# Reshaping a helical minibinder against a Pseudomonas EH signature domain protein

A tyrosine sits on the first helix of the target, an EH signature domain-containing protein from Pseudomonas aeruginosa, where two helices of a 90-residue minibinder met it. The structures and binding effects described here are computed predictions, presumably sensible guesses, and none was measured.

Target sequence: GRRAHFYLETLRGLAPGEYDPVLDELQKPAVSKAPYEGERRIGHVALEILIDRAGQEPGEVWQNFILNLAGDPRISRNSPNYREWWQFLGEERVQKVRGWLSKED

Starting binder: MTLEEYVRRSPGLSEEEAVRDYALDEILRTILDLRAERAKGASPEKRRKARERFDRIKEKAREKRRKGRPGSAYERETMEELFELVESLR

Predicted starting complex, target first:
């Protein structure tokens, strides 16, 4: 289960300044696409944690990471990118990020 | 180390498990290195020792897998040890 993989819980506690190098690693396909549990990949778990932690005013670095990895969630729900990433993250997280992007537009 | 080399050096793991282990290894080593560099009183020697502890924990897990001691319990213990090591660095 999720608790047996304490590694990714460290992402919740990253200090300022630790994000950029860790996000760079998470963007690598060998890391983000690696299987985690069932149909979920490490990138899915990382996105869940980072989106949940981002609060209401995520910085540009977080938004760029999310968009670079998972693509824009405002694009068709039938798109391959949406199905690969956003479908697994749940509607609440989709709407949270869509809200951020509409505000920044 | 490449993903292919890592998988070849992961006896006792399926390919899927080894790929997952590779990805987690990359993430945690990145965090470990950052924290070892930023710790109060940081030094190349302290960073080297932190890396050595990380490597010893990983090797202990490999030895348990070679001995055919399966089960989530020892993998959970390994993950807890690595997490505690990484969190012990500030």
């Amino acid at each position: 289960g999720r608790r047996a993989h304490f590694y990714l819980e460290t992402l919740r506690g990253l200090a300022p300044g630790e994000y950029d190098p860790v996000l760079d690693e998470l963007q690598k396909p060998a890391v983000s696409k690696a299987p985690y549990e069932g149909e979920r990949r490490i990138g899915h778990v990382a996105l869940e944690i980072l989106i949940d932690r981002a609060g209401q005013e995520p910085g540009e670095v977080w938004q760029n990471f999310i968009l670079n990895l998972a693509g824009d969630p405002r694009i068709s729900r039938n798109s391959p990118n949406y199905r690969e990433w956003w479908q697994f993250l749940g509607e609440e997280r989709v709407q949270k990020v869509r809200g951020w992007l509409s505000k920044e537009d | 180390m490449t993903l292919e080399e890592y998988v070849r050096r992961s006896p006792g793991l399926s390919e899927e498990e080894a790929v997952r282990d590779y990805a987690l290894d990359e993430i945690l080593r990145t965090i470990l290195d950052l924290r070892a560099e930023r710790a109060k009183g940081a030094s190349p020697e302290k960073r080297r020792k932190a890396r050595e502890r990380f490597d010893r924990i990983k090797e202990k897990a490999r030895e348990k897998r070679r001995k055919g001691r399966p089960g989530s319990a020892y993998e959970r213990e390994t993950m807890e040890e690595l997490f505690e090591l990484v969190e012990s660095l500030r």

That tyrosine, Y7, lay against the binder's L24 and M79. Binder helix 2 ran from the target's P35 and Y36, across nonpolar residues including V31, L26 and V22, to G17 and E18. Helix 4 lay alongside the target's F6 and T10. Every mutation below was made in the binder, on the running best.

## R20K

R20K was predicted to bind more weakly than the starting design. Lysine kept arginine's hydrogen bond to the backbone of the target's Y36 but lost its packing against P35, and binder I31 lost touch with target T10. Positive charge alone apparently could not replace arginine's longer reach and flat tip.

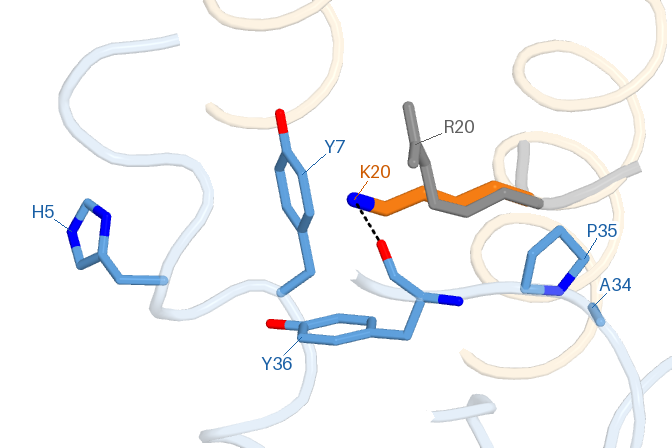
R20K near the target's A34, P35 and Y36, with the old side chain gray, the new one orange and target residues blue. Each close-up shows one of several predicted models, with close polar atoms joined by dashes; only those that persist from model to model count as bonds in the text.

## R20V/L34K/M79W/L82M

This mutant was predicted to bind far more weakly. V20 gave up the target's P35 and Y36, K34 lost target E18, and W79 shifted from Y7 to R3 and F6. The binder's D21 and E75 formed salt bridges with target R3, while its L24 left L8 and I42. The new ion pairs seemingly did not repay the lost packing.

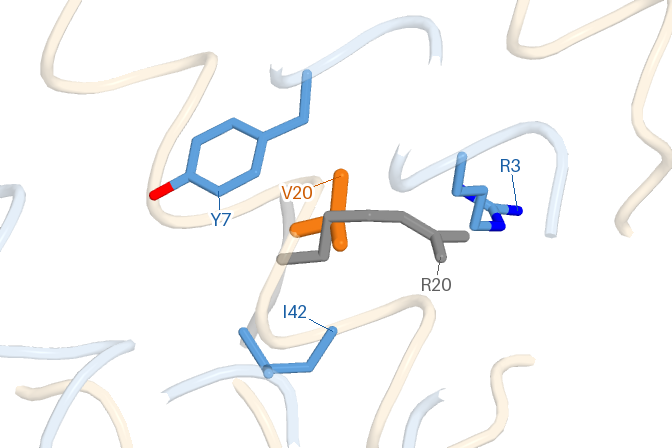
R20V near target R3, Y7 and I42, with the old binder laid onto the new pose.

## L24R

L24R was predicted to be severely damaging. Leucine had nestled against the target's Y7, L8 and I42, whereas the arginine mutant could not be placed reliably. Burying a charge in this hydrophobic patch was probably too costly.

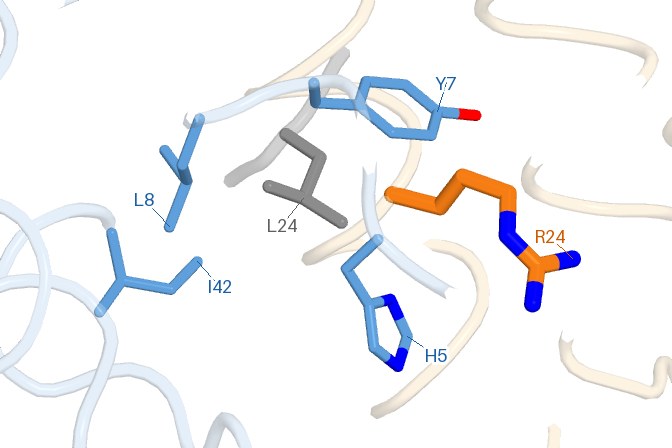
L24R overlaid on the earlier pose, beside target Y7, L8 and I42.

## L24W

Predicted binding was also much weaker with L24W, and the binding mode became uncertain. Tryptophan is hydrophobic, but its rigid double ring was presumably too large for the space among target Y7, L8 and I42.

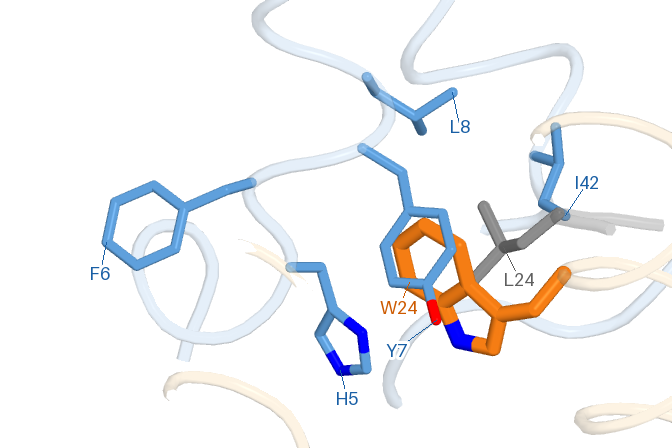
L24W near target Y7, L8 and I42, shown in the earlier pose.

## E16I/A23L/L34N/R35N

Together these mutations were predicted to be highly damaging, leaving no dependable arrangement of the complex. A23 had sat against target V31, where leucine may have crowded the helix. The asparagines replaced a nonpolar contact with target P21 and a salt bridge to E18, so several causes were plausible.

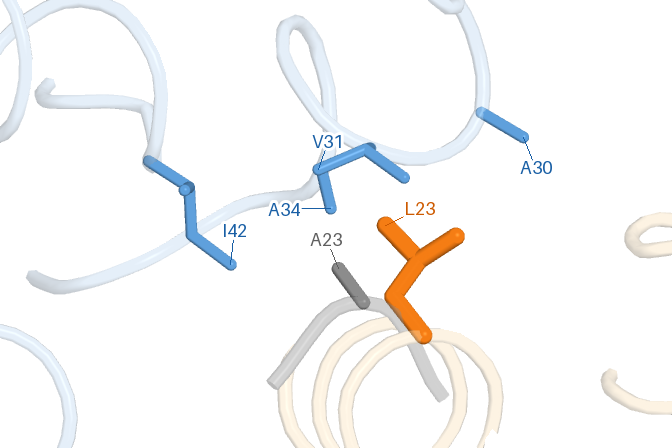
A23L superimposed on the earlier pose, near target V31, A34 and I42.

## L24Y/L28N/R35N/F83Y

The prediction for this mutant was far weaker binding, with no clear docking position. Tyrosine at 24 may have repeated tryptophan's size problem, and N35 lacked the charge to pair with target E18. The effects of L28N and F83Y, both near target T10, could not be separated out.

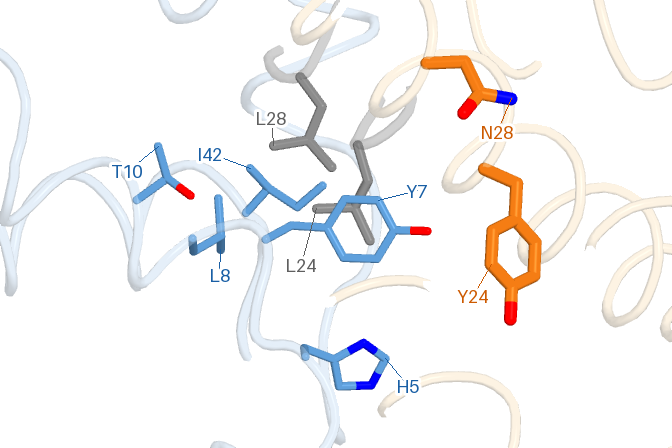
L24Y and L28N laid onto the earlier pose, near target Y7, L8 and T10.

## E16K/L24A/I27L/R38Y

This combination was predicted to bind much more weakly, and its placement was unreliable. Alanine at 24 could have left a cavity beside target Y7. The mutant also reshaped the side chain facing target L26 and V31 and removed the arginine that hydrogen-bonded to G17's backbone.

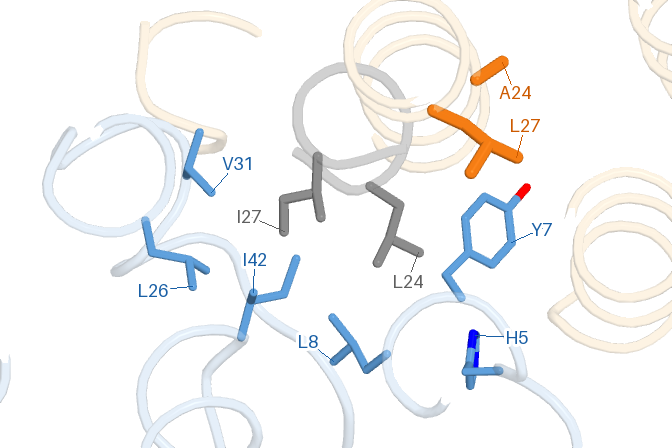
L24A and I27L in the earlier pose, with target Y7, L8, L26 and V31.

## R20L/A23G/E80K/F83H

A large loss of predicted binding followed these mutations. L20 left the target's P35 and Y36 for R3 and I42, G23 only grazed V31, and K80 nearly lost F6. H83 hydrogen-bonded to target T10 but abandoned F6. As in the mutant containing R20V, new salt bridges to target R3 appeared without making up the difference.

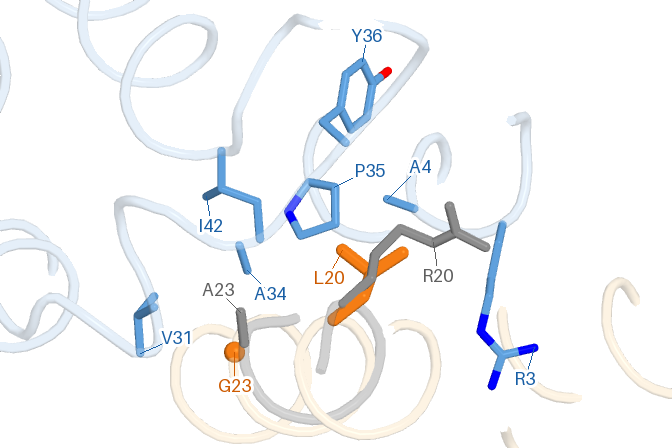
R20L and A23G among target R3, V31, P35, Y36 and I42.

## V86L

V86L was predicted to be very damaging. Valine had only brushed target T10, so the contacts did not explain why one extra carbon left the binder's position uncertain. Leucine may have disturbed the binder's own helix packing.

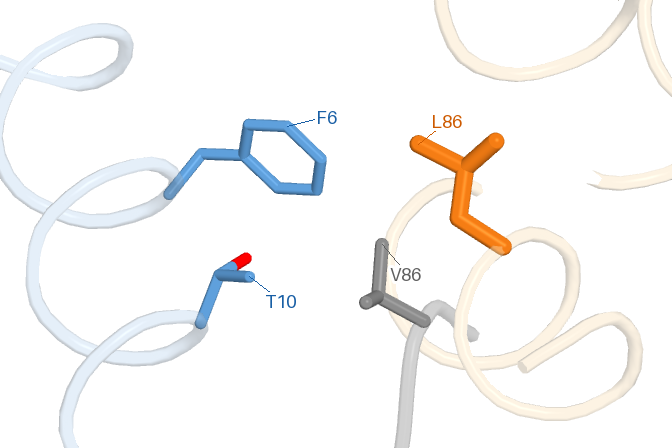
V86L beside target F6 and T10.

## L24I/E26A/L34V/E80W

This mutant was predicted to bind more tightly and became the running best. I24 kept the target's Y7 and I42, while binder I27 took over the contact with L8. A26 rested against target E25, where glutamate had put two negative charges close together. V34 retained target E18 and P21, and W80 offered an aromatic ring to F6. Relieved repulsion and better nonpolar fit were plausible reasons, but no mutation was isolated.

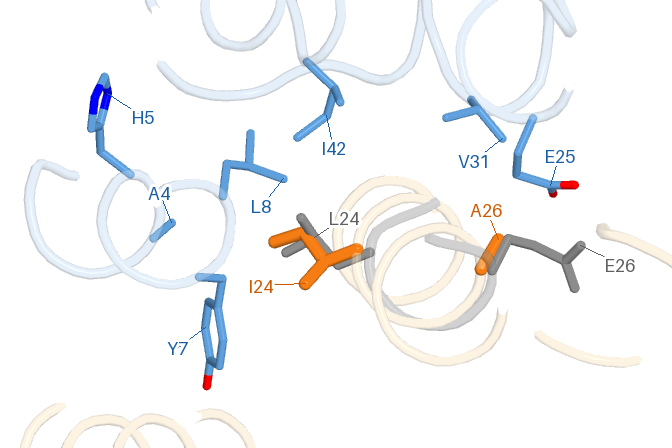
L24I and E26A near target Y7, L8, E25 and I42.

## A23M/R76I/M79L/E87Q

Against the new running best, this set was predicted to be strongly damaging and gave no trustworthy binding mode. A23 had fitted against target V31 and I42, perhaps leaving no room for methionine. M79L also shortened a side chain lying on target F6 and Y7, while R76 and E87 had made little contact.

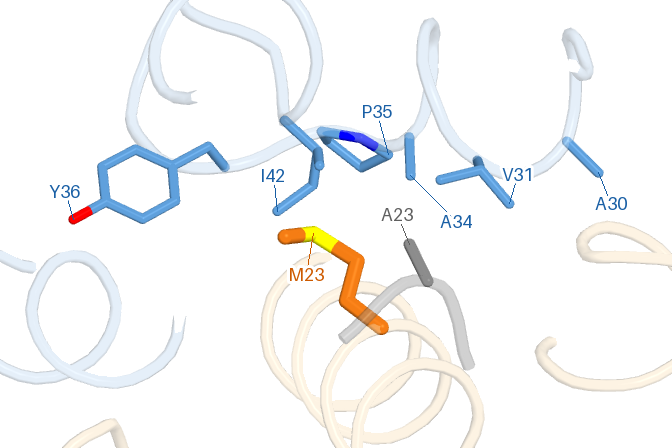
A23M placed in the earlier pose, near target V31, A34 and I42.

## E16K/R38Q/E75N/L82M

Much weaker binding was predicted here, with the complex poorly defined. E16 had lain against target P35, and R38 had hydrogen-bonded to the backbone of target G17, which the shorter glutamine might not reach. Positions 75 and 82 had scarcely engaged the target, so the cause remained open.

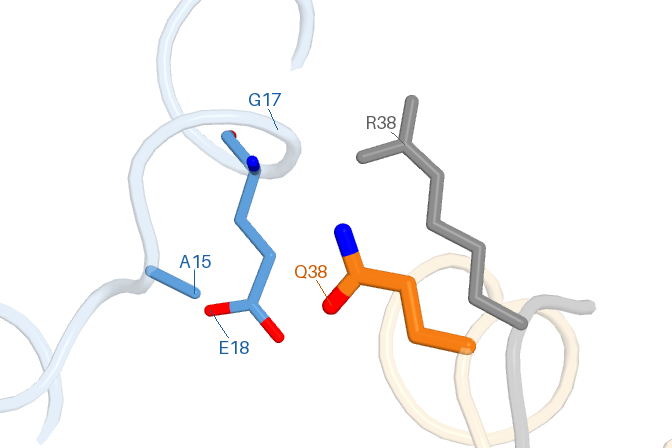
R38Q overlaid on the earlier pose, by target A15, G17 and E18.

## T30R/R35Y/K58L/S72E

These mutations were predicted to be severely damaging, and no convincing complex emerged. Compact T30 had fitted against the target's P21, V22 and E25. Arginine might have paired with E25 but was possibly too bulky, and R35Y removed the charge facing target E18.

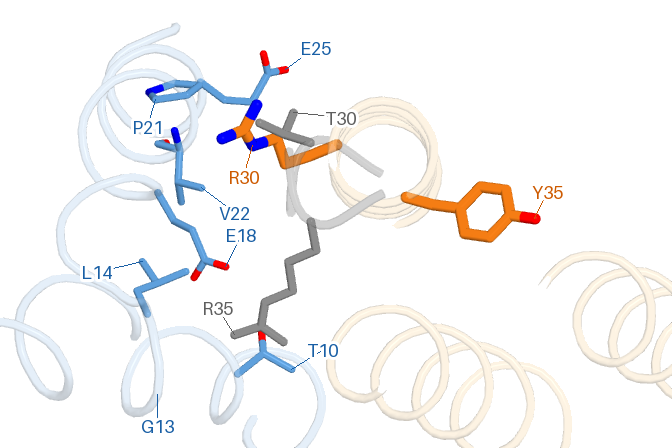
T30R and R35Y in the earlier pose, near target E18, P21, V22 and E25.

## F83I

F83I was predicted to be advantageous and was carried forward as the running best. Isoleucine kept phenylalanine's contacts with target F6 and T10 and added Y7. Binder L28 also reached Y7, although I27 lost target L8. The smaller, branched side chain probably let the helices settle more closely around the tyrosine.

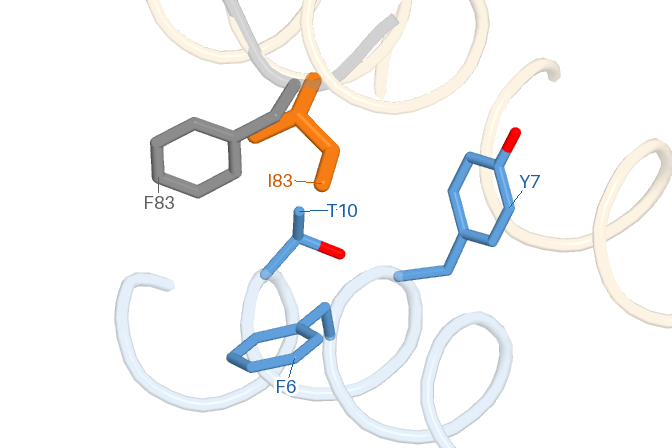
F83I against target F6, Y7 and T10.

## L82I

With L82I, the binder was predicted to bind more weakly. In the running best, L82 had come to rest on target Y7. Isoleucine lost that contact, although binder I24 gained one with target I42. Branching nearer the backbone apparently put the same atoms out of the ring's reach.

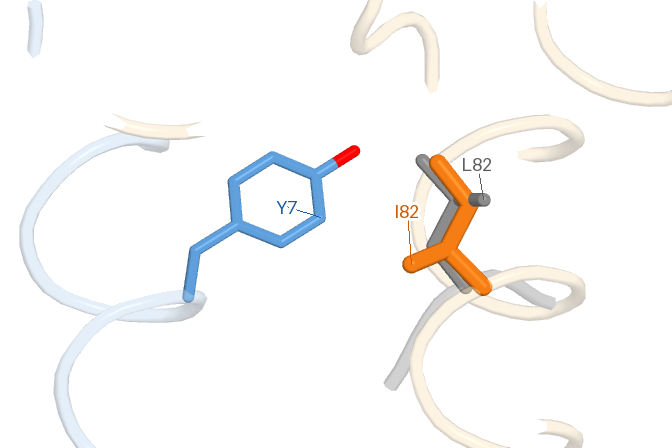
L82I next to target Y7.

## R35I

R35I alone was predicted to weaken binding greatly, leaving the binder without a reliable position. Arginine had formed a salt bridge with target E18 and a hydrogen bond to the backbone of G13. Isoleucine could supply neither, which suggested that losing R35 had also hurt the earlier mutants with asparagine or tyrosine here.

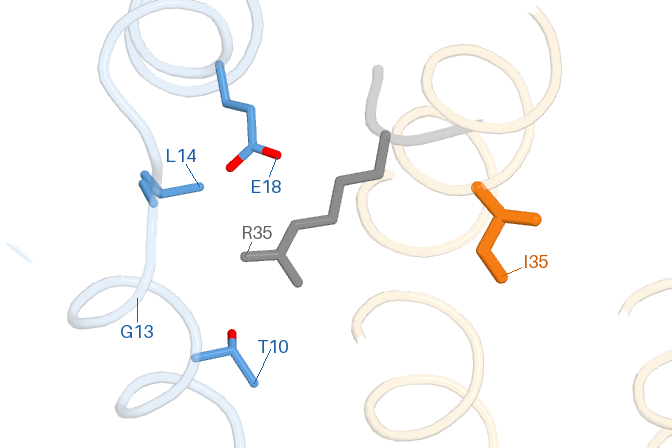
R35I superimposed on the earlier pose, near target G13, L14 and E18.

## I27L/T30Q/R38Y/E87S

This mutant was predicted to bind far more weakly, and its docking was uncertain. I27 had covered target L26 and V31, and T30 had covered P21 and V22, so new shapes may have spoiled the middle of the interface. R38Y simultaneously replaced the hydrogen-bond donor to target G17.

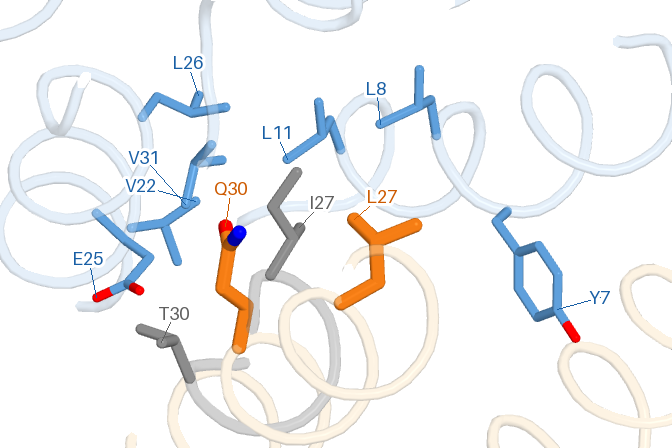
I27L and T30Q laid onto the earlier pose, near target V22, L26 and V31.

## R20M/R38Y/R76F/R90Y

Replacing these arginines was predicted to be highly damaging, with no credible placement on the target. R76 and R90 had been peripheral, but R20 had hydrogen-bonded to the backbone of target P35 and Y36, and R38 to that of G17. Both ends of the helix 2 contact may have loosened together.

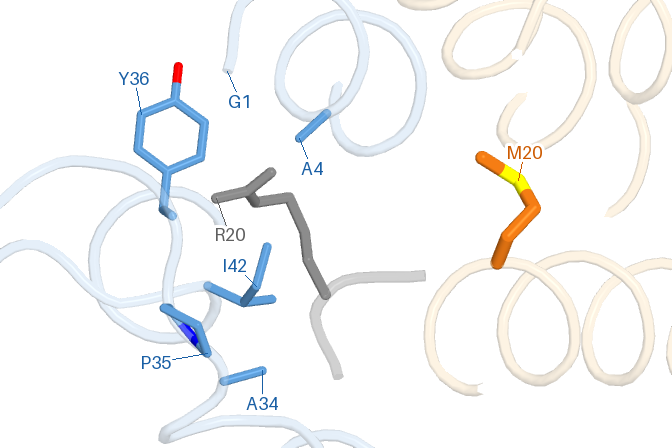
R20M shown in the earlier pose, with target A4, P35 and Y36.

## A26L/R38P/E75K/R90G

Predicted binding fell sharply for this mutant, whose position was again unresolved. Proline at 38 could not hydrogen-bond to target G17 and may have bent helix 2. E75K put a positive charge beside target R3, and A26L added bulk against E25. Any of these could have contributed.

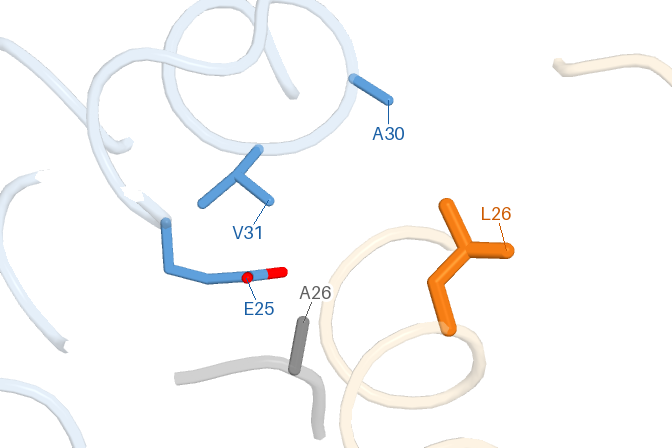
A26L overlaid on the earlier pose, near target E25, A30 and V31.

## The resulting design

The overall best carried L24I/E26A/L34V/E80W/F83I. It was predicted to bind more tightly than the starting design, with a confidently modelled interface.

Final binder: MTLEEYVRRSPGLSEEEAVRDYAIDAILRTILDVRAERAKGASPEKRRKARERFDRIKEKAREKRRKGRPGSAYERETMWELIELVESLR

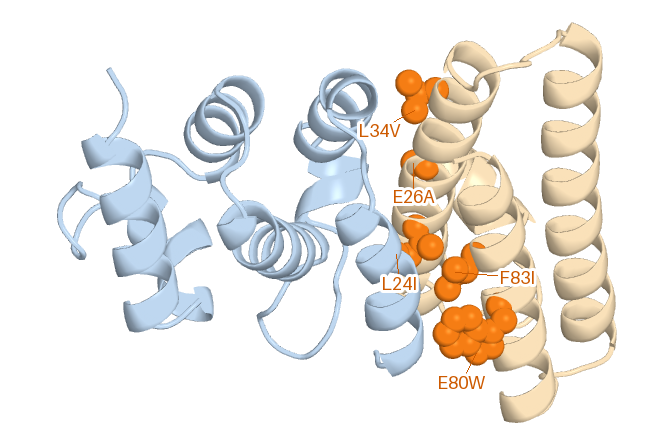
The final complex, with the target pale blue, the binder pale orange and the side chains that differ from the start as orange spheres.

## What this target wants

The predictions favored a closely fitted aliphatic core around the target's Y7, formed by binder I24, L28, M79, L82 and I83. Position 24 suited leucine or isoleucine, while arginine and tryptophan were each predicted to be severely damaging. Shape mattered on helix 4, where the predictions preferred isoleucine to phenylalanine at 83, leucine to isoleucine at 82, and valine to leucine at 86.

Along helix 2, the favored design kept compact side chains at binder positions 23, 26, 30 and 34 and isoleucine at 27. It avoided a negative charge beside target E25 and set W80 against target F6. Support for these choices came only from combined mutations.

The predictions also favored arginines flanking this core: binder R20 for the backbone of target P35 and Y36, and R35 for target E18 and G13. R38, facing target G17, appeared useful too but was never changed alone. The changes to avoid were those that crowded the core, buried a charge in it or removed these polar anchors.